# Minibinder design against Buchnera aphidicola TusB

The target is the sulfurtransferase complex subunit TusB from Buchnera aphidicola.

Target sequence: MLHILSNSPFKIDISVMFNMLSSQDGLIALQDGVLIALNNNFFISDLIKYSKNIYVLQEDVLIRGISDNISSKIKLINYCEFVTLTEKYNKFINW

Starting binder sequence: SNSEEEEEENQKKQKKQLRKILEKQVKVILKLADKYLEAKKSDDDDDEAEEILEKVEKEEDEFVDIAIKGFDKINDDD

The predicted pose of the binder on its target:
């Protein structure tokens, strides 16, 4: 399953998402969801424990001016790579 | 057996068509994102940049909607 986080992790009950995330799942953050990847935020250590397939959309990071603040533990991908990523999963959920 | 092979071929064709639609959407998004970043450089408080950002986010919403609904439909045998 690919989890798509488009809302800020500070505005939703993110613990519900973590409870549904398995090691086989992927997560991609886009729009305000990219805030989950900020350095020194509480979510990073929990996030990387649940899955190795965690991605953040480069274009939305650039638009928000937070490129220097993104955790090095998170993979940045572009929209072209996002299209390829969608083909690897059969089920999707939007947060 | 033959109906299974035909269904698999049909799903591959549908995924290829969906990928082409998504790739077209990506080009639109990237172009708008570049315009936003350029407009932001020339302004501290620009209504033009904010208008472009709204277009970026609208196209991103459309991309996600197309992907989710498109792949759900293909992967649903009904």
């Amino acid at each position: 399953m690919l989890h798509i986080l488009s809302n800020s992790p500070f505005k939703i009950d993110i613990s519900v998402m973590f409870n549904m995330l398995s090691s086989q799942d992927g997560l991609i953050a886009l729009q305000d969801g990219v805030l989950i990847a900020l350095n020194n935020n509480f979510f990073i250590s929990d996030l990387i424990k649940y899955s190795k397939n965690i991605y953040v959309l480069q274009e939305d990071v650039l638009i928000r001016g937070i490129s220097d603040n993104i955790s090095s533990k998170i993979k940045l991908i572009n929209y072209c790579e996002f299209v390829t990523l969608t083909e690897k999963y059969n089920k999707f959920i939007n947060w | 057996s033959n109906s299974e092979e035909e269904e698999e071929e049909n799903q591959k064709k549908q995924k290829k068509q969906l990928r082409k639609i998504l790739e077209k959407q990506v080009k639109v998004i990237l172009k708008l994102a570049d315009k936003y970043l350029e407009a932001k450089k020339s302004d501290d408080d620009d209504d033009e940049a904010e208008e472009i950002l709204e277009k970026v986010e609208k196209e991103e919403d459309e991309f996600v909607d197309i992907a989710i609904k498109g792949f759900d439909k293909i992967n649903d045998d009904d």

All structures and binding outcomes here are computed rather than measured.

## Step 1: K31G

According to the prediction, K31G binds about as well as the template, the best design so far, which stays unchanged. Neither lysine nor glycine holds a steady contact with the target from this position in binder helix 1, which probably explains the tie.

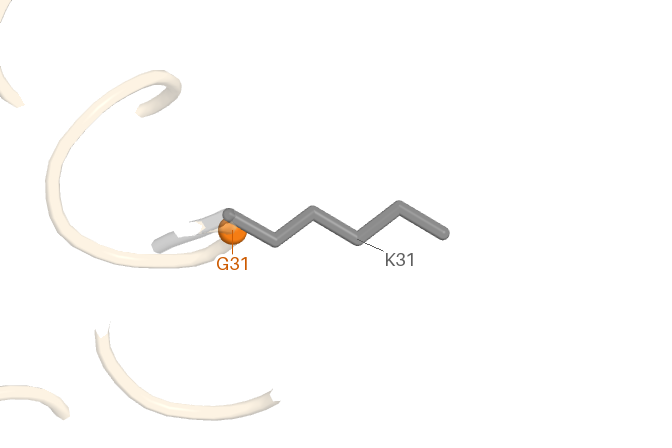
K31G, with no target residue near enough to draw; close-ups show the old side chain in gray, the new in orange and target residues in blue. The close-ups each come from a single predicted structure, whose polar contacts are dashed; the discussion ignores those that don't recur across predictions.

## Step 2: E60D

Against the template, E60D likely loses on binding by a wide margin and is dropped. E60, in binder helix 2, lies against the target's Q31 and Y79 and hydrogen-bonds to both, despite the like charge of target D60 nearby. The variant cannot be placed reliably on the target. The shorter aspartate may hold its charge in a less tolerable spot, but no contacts are available to confirm this.

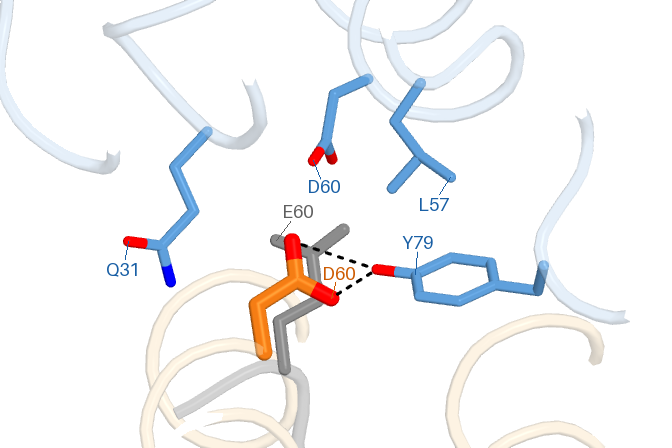
E60D with target residues Q31, L57, D60 and Y79.

## Step 3: F63Y

Computationally, the binder carrying F63Y binds comparably to the template and is not adopted. In helix 2, either ring sits against the target's Y79, F82 and V83. The tyrosine hydroxyl adds a hydrogen bond to the V83 backbone, and binder D76 gains a salt bridge with target K91, while binder L22 and L37 lose their packing. The shared aromatic ring seems to matter more than these exchanges.

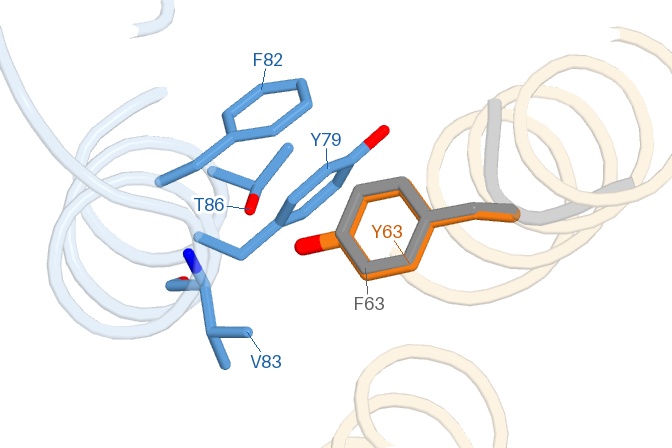
F63Y with target residues Y79, F82, V83 and T86.

## Step 4: E60G

In terms of predicted binding, E60G is neither a gain nor a loss, so the template keeps E60. Glycine gives up the hydrogen bonds to the target's Q31 and Y79 and only grazes them, but it also removes a negative charge near target D60. These effects may cancel. Step 2 therefore seems to reflect a problem with aspartate more than a need for glutamate.

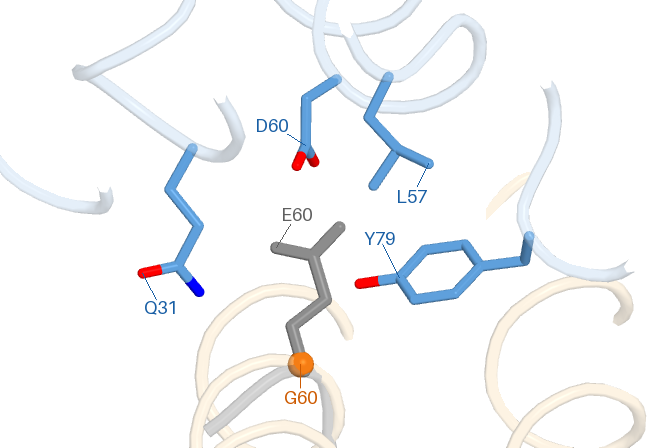
E60G with target residues Q31, L57, D60 and Y79.

## Step 5: R19Y

Taken on its own, R19Y is predicted to disfavor binding strongly and is discarded. From helix 1, R19 rests against the target's V83 and E87 and forms a salt bridge with E87. Tyrosine keeps the V83 contact and hydrogen-bonds to target T84, but no longer engages E87. A neutral hydrogen bond is apparently a poor substitute for the charge pair.

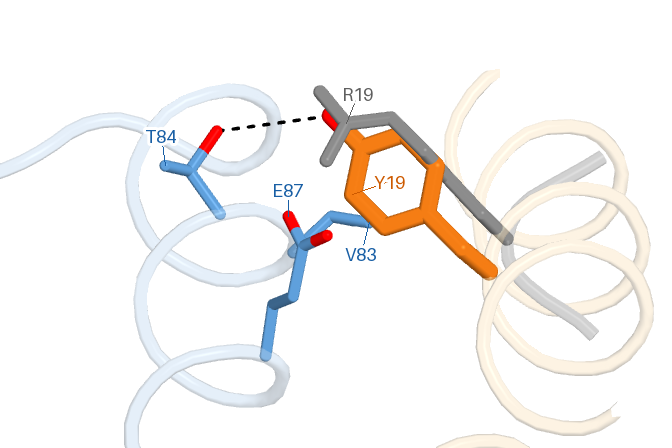
R19Y with target residues V83, T84 and E87.

## Step 6: V26D, L37F, E60L and F71V

According to the prediction, the variant with V26D, L37F, E60L and F71V binds far worse than the template, which stands. The original residues span the interface: V26 meets the target's Y79 and C80, L37 meets L62, E60 meets Q31 and Y79, and F71 meets T86 and F92. No dependable binding arrangement emerges for the variant. Placing aspartate in the nonpolar contact at position 26 is a plausible cost, but no mutation can be singled out.

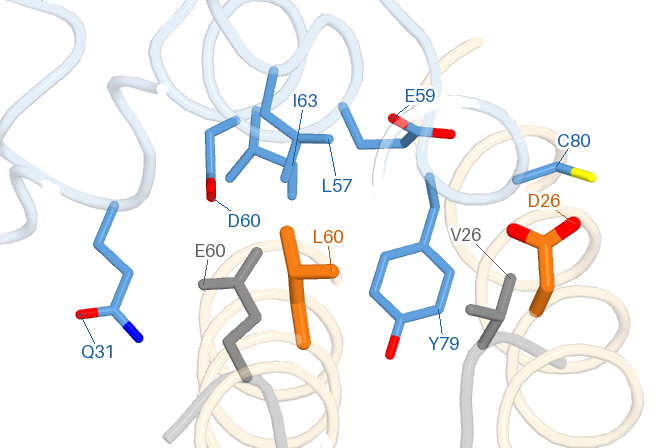
E60L and V26D with target residues Q31, L57, E59, D60, I63, Y79 and C80.

## Step 7: L37M

Against the template, L37M likely ties on binding and is not kept. Leucine, in helix 1, leans on the target's L62, whereas the more flexible methionine only brushes L62 and I63. Loosening this hydrophobic contact seems to cost little.

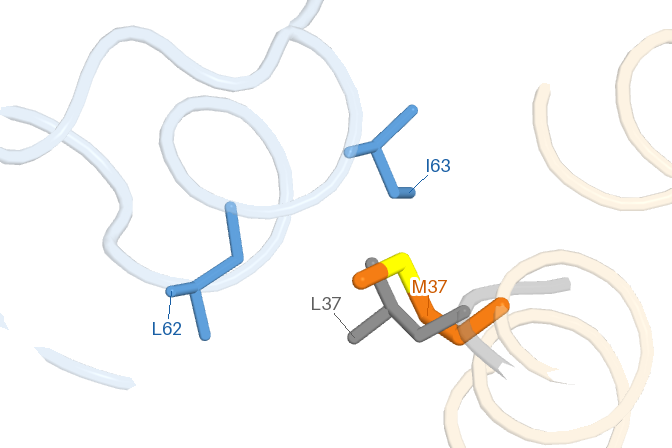
L37M with target residues L62 and I63.

## Step 8: E23D, L30K, A33M and L37E

Computationally, the binder carrying E23D, L30K, A33M and L37E compares unfavorably with the template and is set aside. All four lie in helix 1. Position 23 stays marginal to target V83, and M33 gains packing with target I63. However, K30 loses the leucine's contact with target E59, E37 loses target L62, and binder F63 comes away from target Y79. Trading two leucines for charged residues may outweigh the methionine's gain, though the effects are not separated.

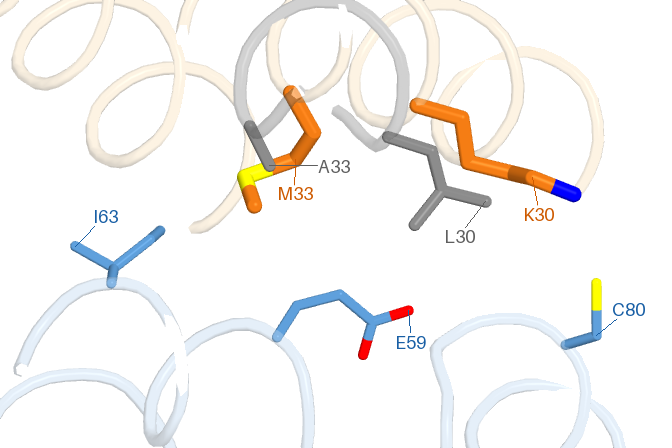
A33M and L30K with target residues E59, I63 and C80.

## Step 9: F63D

In terms of predicted binding, F63D is a large step backward, and F63 stays. The phenylalanine covers the target's Y79, F82 and V83, while the aspartate variant has no trustworthy placement. Since tyrosine is tolerated, the probable cause is replacing a broad ring with a small charged group that would have to shed water against a hydrophobic patch.

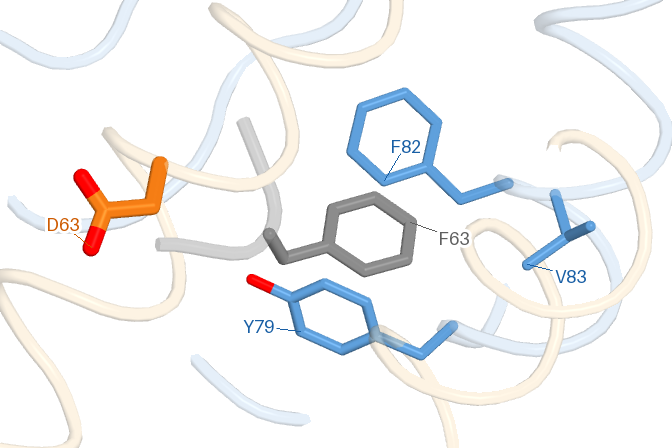
F63D laid onto the template's pose, with target residues Y79, F82 and V83.

## Step 10: E48L

By itself, E48L appears binding-neutral in the prediction and is not carried forward. Neither side chain engages the target from this part of helix 2, so the added hydrophobic surface presumably has no partner.

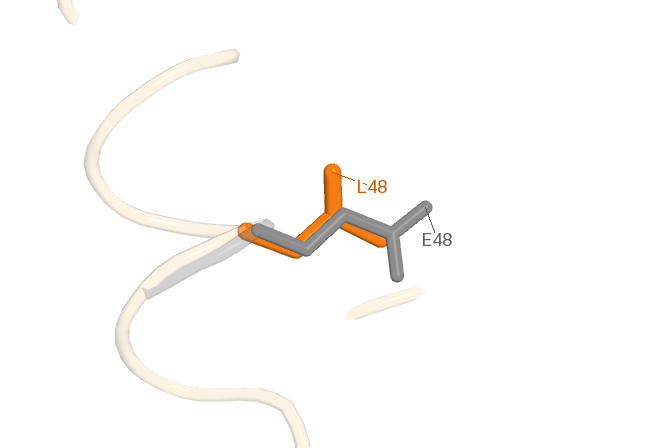
E48L, with no target residue near enough to draw.

## Step 11: A67L

According to the prediction, the A67L variant binds better than the template and replaces it. Alanine, in helix 2, makes no lasting contact, whereas leucine reaches the target's F82, T86 and F92. Its neighbors adjust: binder F71 trades target T86 for N90, and binder I68 leaves target I4. The leucine probably fills a largely nonpolar space between helix and strand on the target that alanine is too short to occupy.

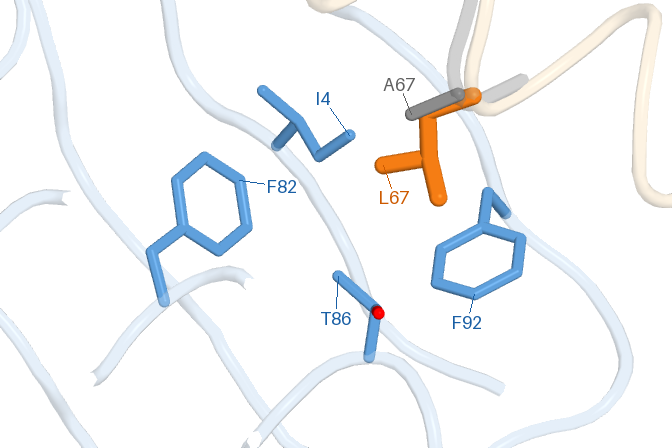
A67L with target residues I4, F82, T86 and F92.

## Step 12: R19Q, V26P, Y36L and F63M

Against the new template, the combination of R19Q, V26P, Y36L and F63M likely loses heavily on binding and is dropped. Q19 still touches target E87, but lacks the salt bridge and the hydrogen bond to target T84 that R19 makes in this template. M63 retains target F82 but loses Y79 and V83. L36 keeps target I63, and P26 adds target C80 and V83 to its Y79 contact, although proline tends to distort a helix. The changes at 19 and 63 echo earlier losses, but the blame cannot be divided.

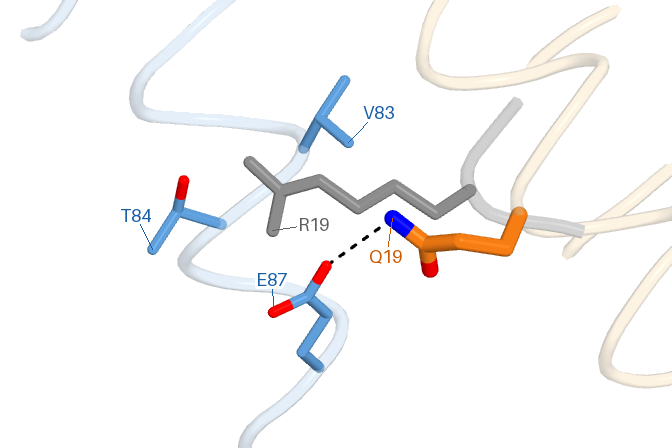
R19Q with target residues V83, T84 and E87.

## Step 13: L22M, E60D, D61E and I68T

Computationally, the binder carrying L22M, E60D, D61E and I68T binds far less favorably than the template and is discarded. M22 loses the leucine's contact with target V83, E61 loses the hydrogen bond to target Q31, and T68 settles against target F92. Binder R19 shifts toward target T86, giving up its salt bridge with E87.

The binder's new D60 keeps the glutamate's contacts with target Q31 and Y79, and remains near the target's own D60. E60D is a suspect from step 2, but these contacts do not show why it would hurt.

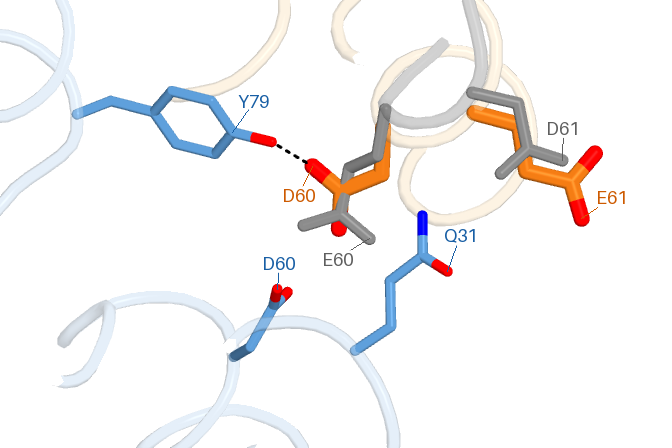
E60D and D61E with target residues Q31, D60 and Y79.

## Step 14: Y36V

In terms of predicted binding, Y36V is level with the template, which keeps Y36. Valine still reaches the target's I63 from helix 1, and binder L37, K40 and L53 also close in on that residue, while binder L67 loses target F82. A smaller nonpolar side chain seems sufficient here.

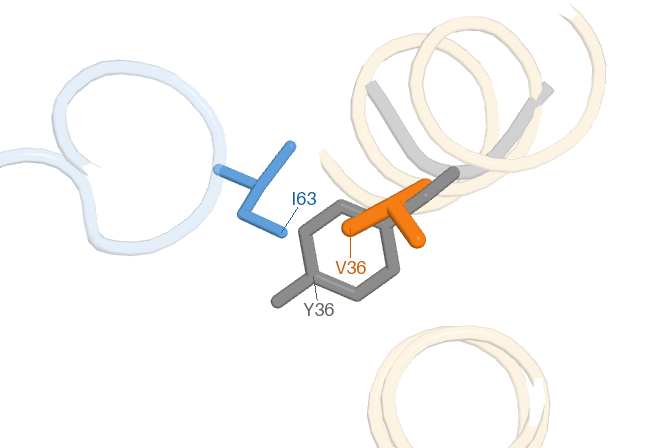
Y36V with target residue I63.

## Step 15: K13R, K40E, L53F and F71A

Taken together, K13R, K40E, L53F and F71A are predicted to favor binding, and all four enter the template. Positions 13 and 40, in helix 1, have no steady partner before or after. In helix 2, L53 only skims target I63, whereas F53 lies against both I63 and R64. A71 keeps target F92 but gives up N90. Elsewhere, binder L37 moves from target L62 to I63, and binder L67 loses target F82. The larger ring at 53 is a plausible source of the gain, but no variant isolates it.

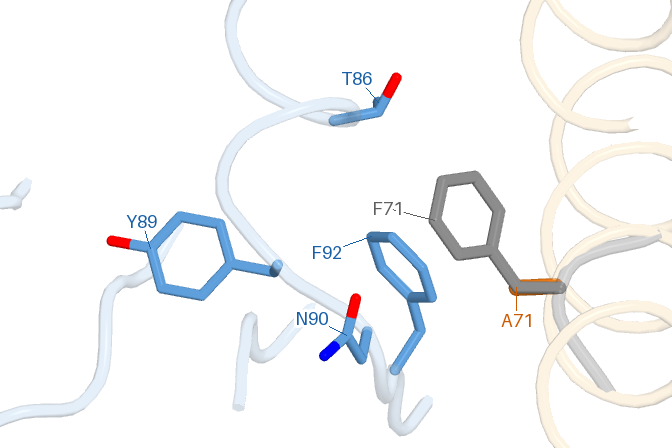
F71A with target residues T86, Y89, N90 and F92.

## Step 16: E57G

According to the prediction, E57G binds about the same as the updated template and is not adopted. E57, in helix 2, forms a salt bridge with target R64 and a backbone hydrogen bond to target Q31. Glycine loses both, while binder V56 gains target I63 and binder L22 loses target V83. Unlike the salt bridge at position 19, this one appears dispensable.

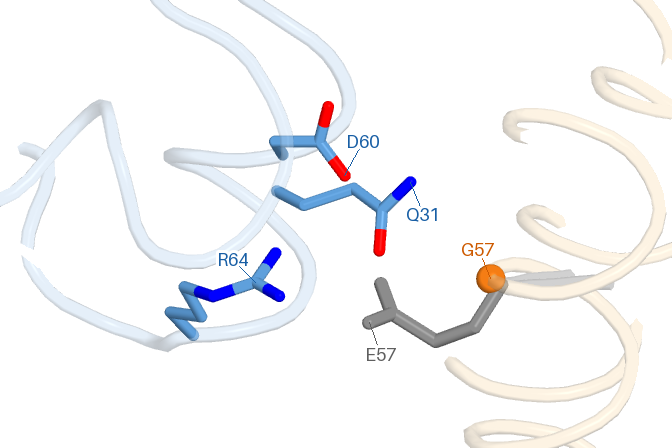
E57G with target residues Q31, D60 and R64.

## Final design

The best design is the template from step 15, carrying K13R, K40E, L53F, A67L and F71A. It is predicted to bind far better than the starting binder, with a confidently modelled interface.

Final binder sequence: SNSEEEEEENQKRQKKQLRKILEKQVKVILKLADKYLEAEKSDDDDDEAEEIFEKVEKEEDEFVDILIKGADKINDDD

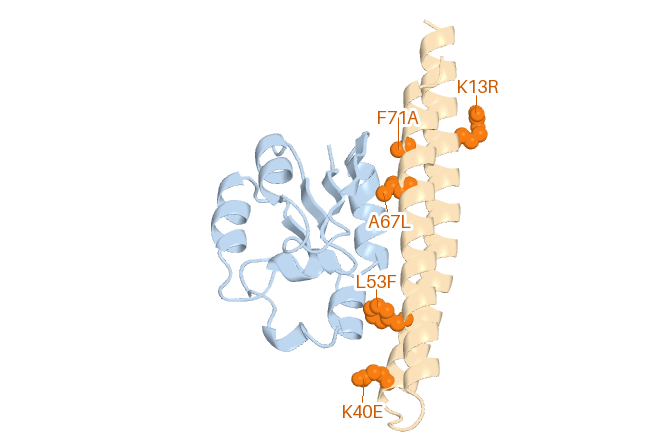
The final complex, with the target in pale blue, the binder in pale orange and side chains that differ from the start as orange spheres.

## What TusB wants from a binder

The predictions favor an aromatic ring at binder position 63, over the target's Y79, F82 and V83, and arginine at 19, paired with target E87. They prefer leucine to alanine at 67, facing target T86 and F92. Phenylalanine at 53, against target I63 and R64, and alanine at 71 belong to the best design, but are supported only as part of a group. Nonpolar residues at binder positions 22, 26, 29 and 30 line the target's V83 and Y79.

Binder positions 36 and 37 accept the other nonpolar residues tried singly, and 57 and 60 each tolerate glycine despite losing polar contacts. Mutations at 31 and 48, which lack target partners, make little predicted difference.

The predictions argue most clearly against aspartate at binder position 60 or 63 and against tyrosine at 19. Charged residues at 26, 30 and 37, and proline at 26, also warrant caution, though they appear only in combinations that fare worse.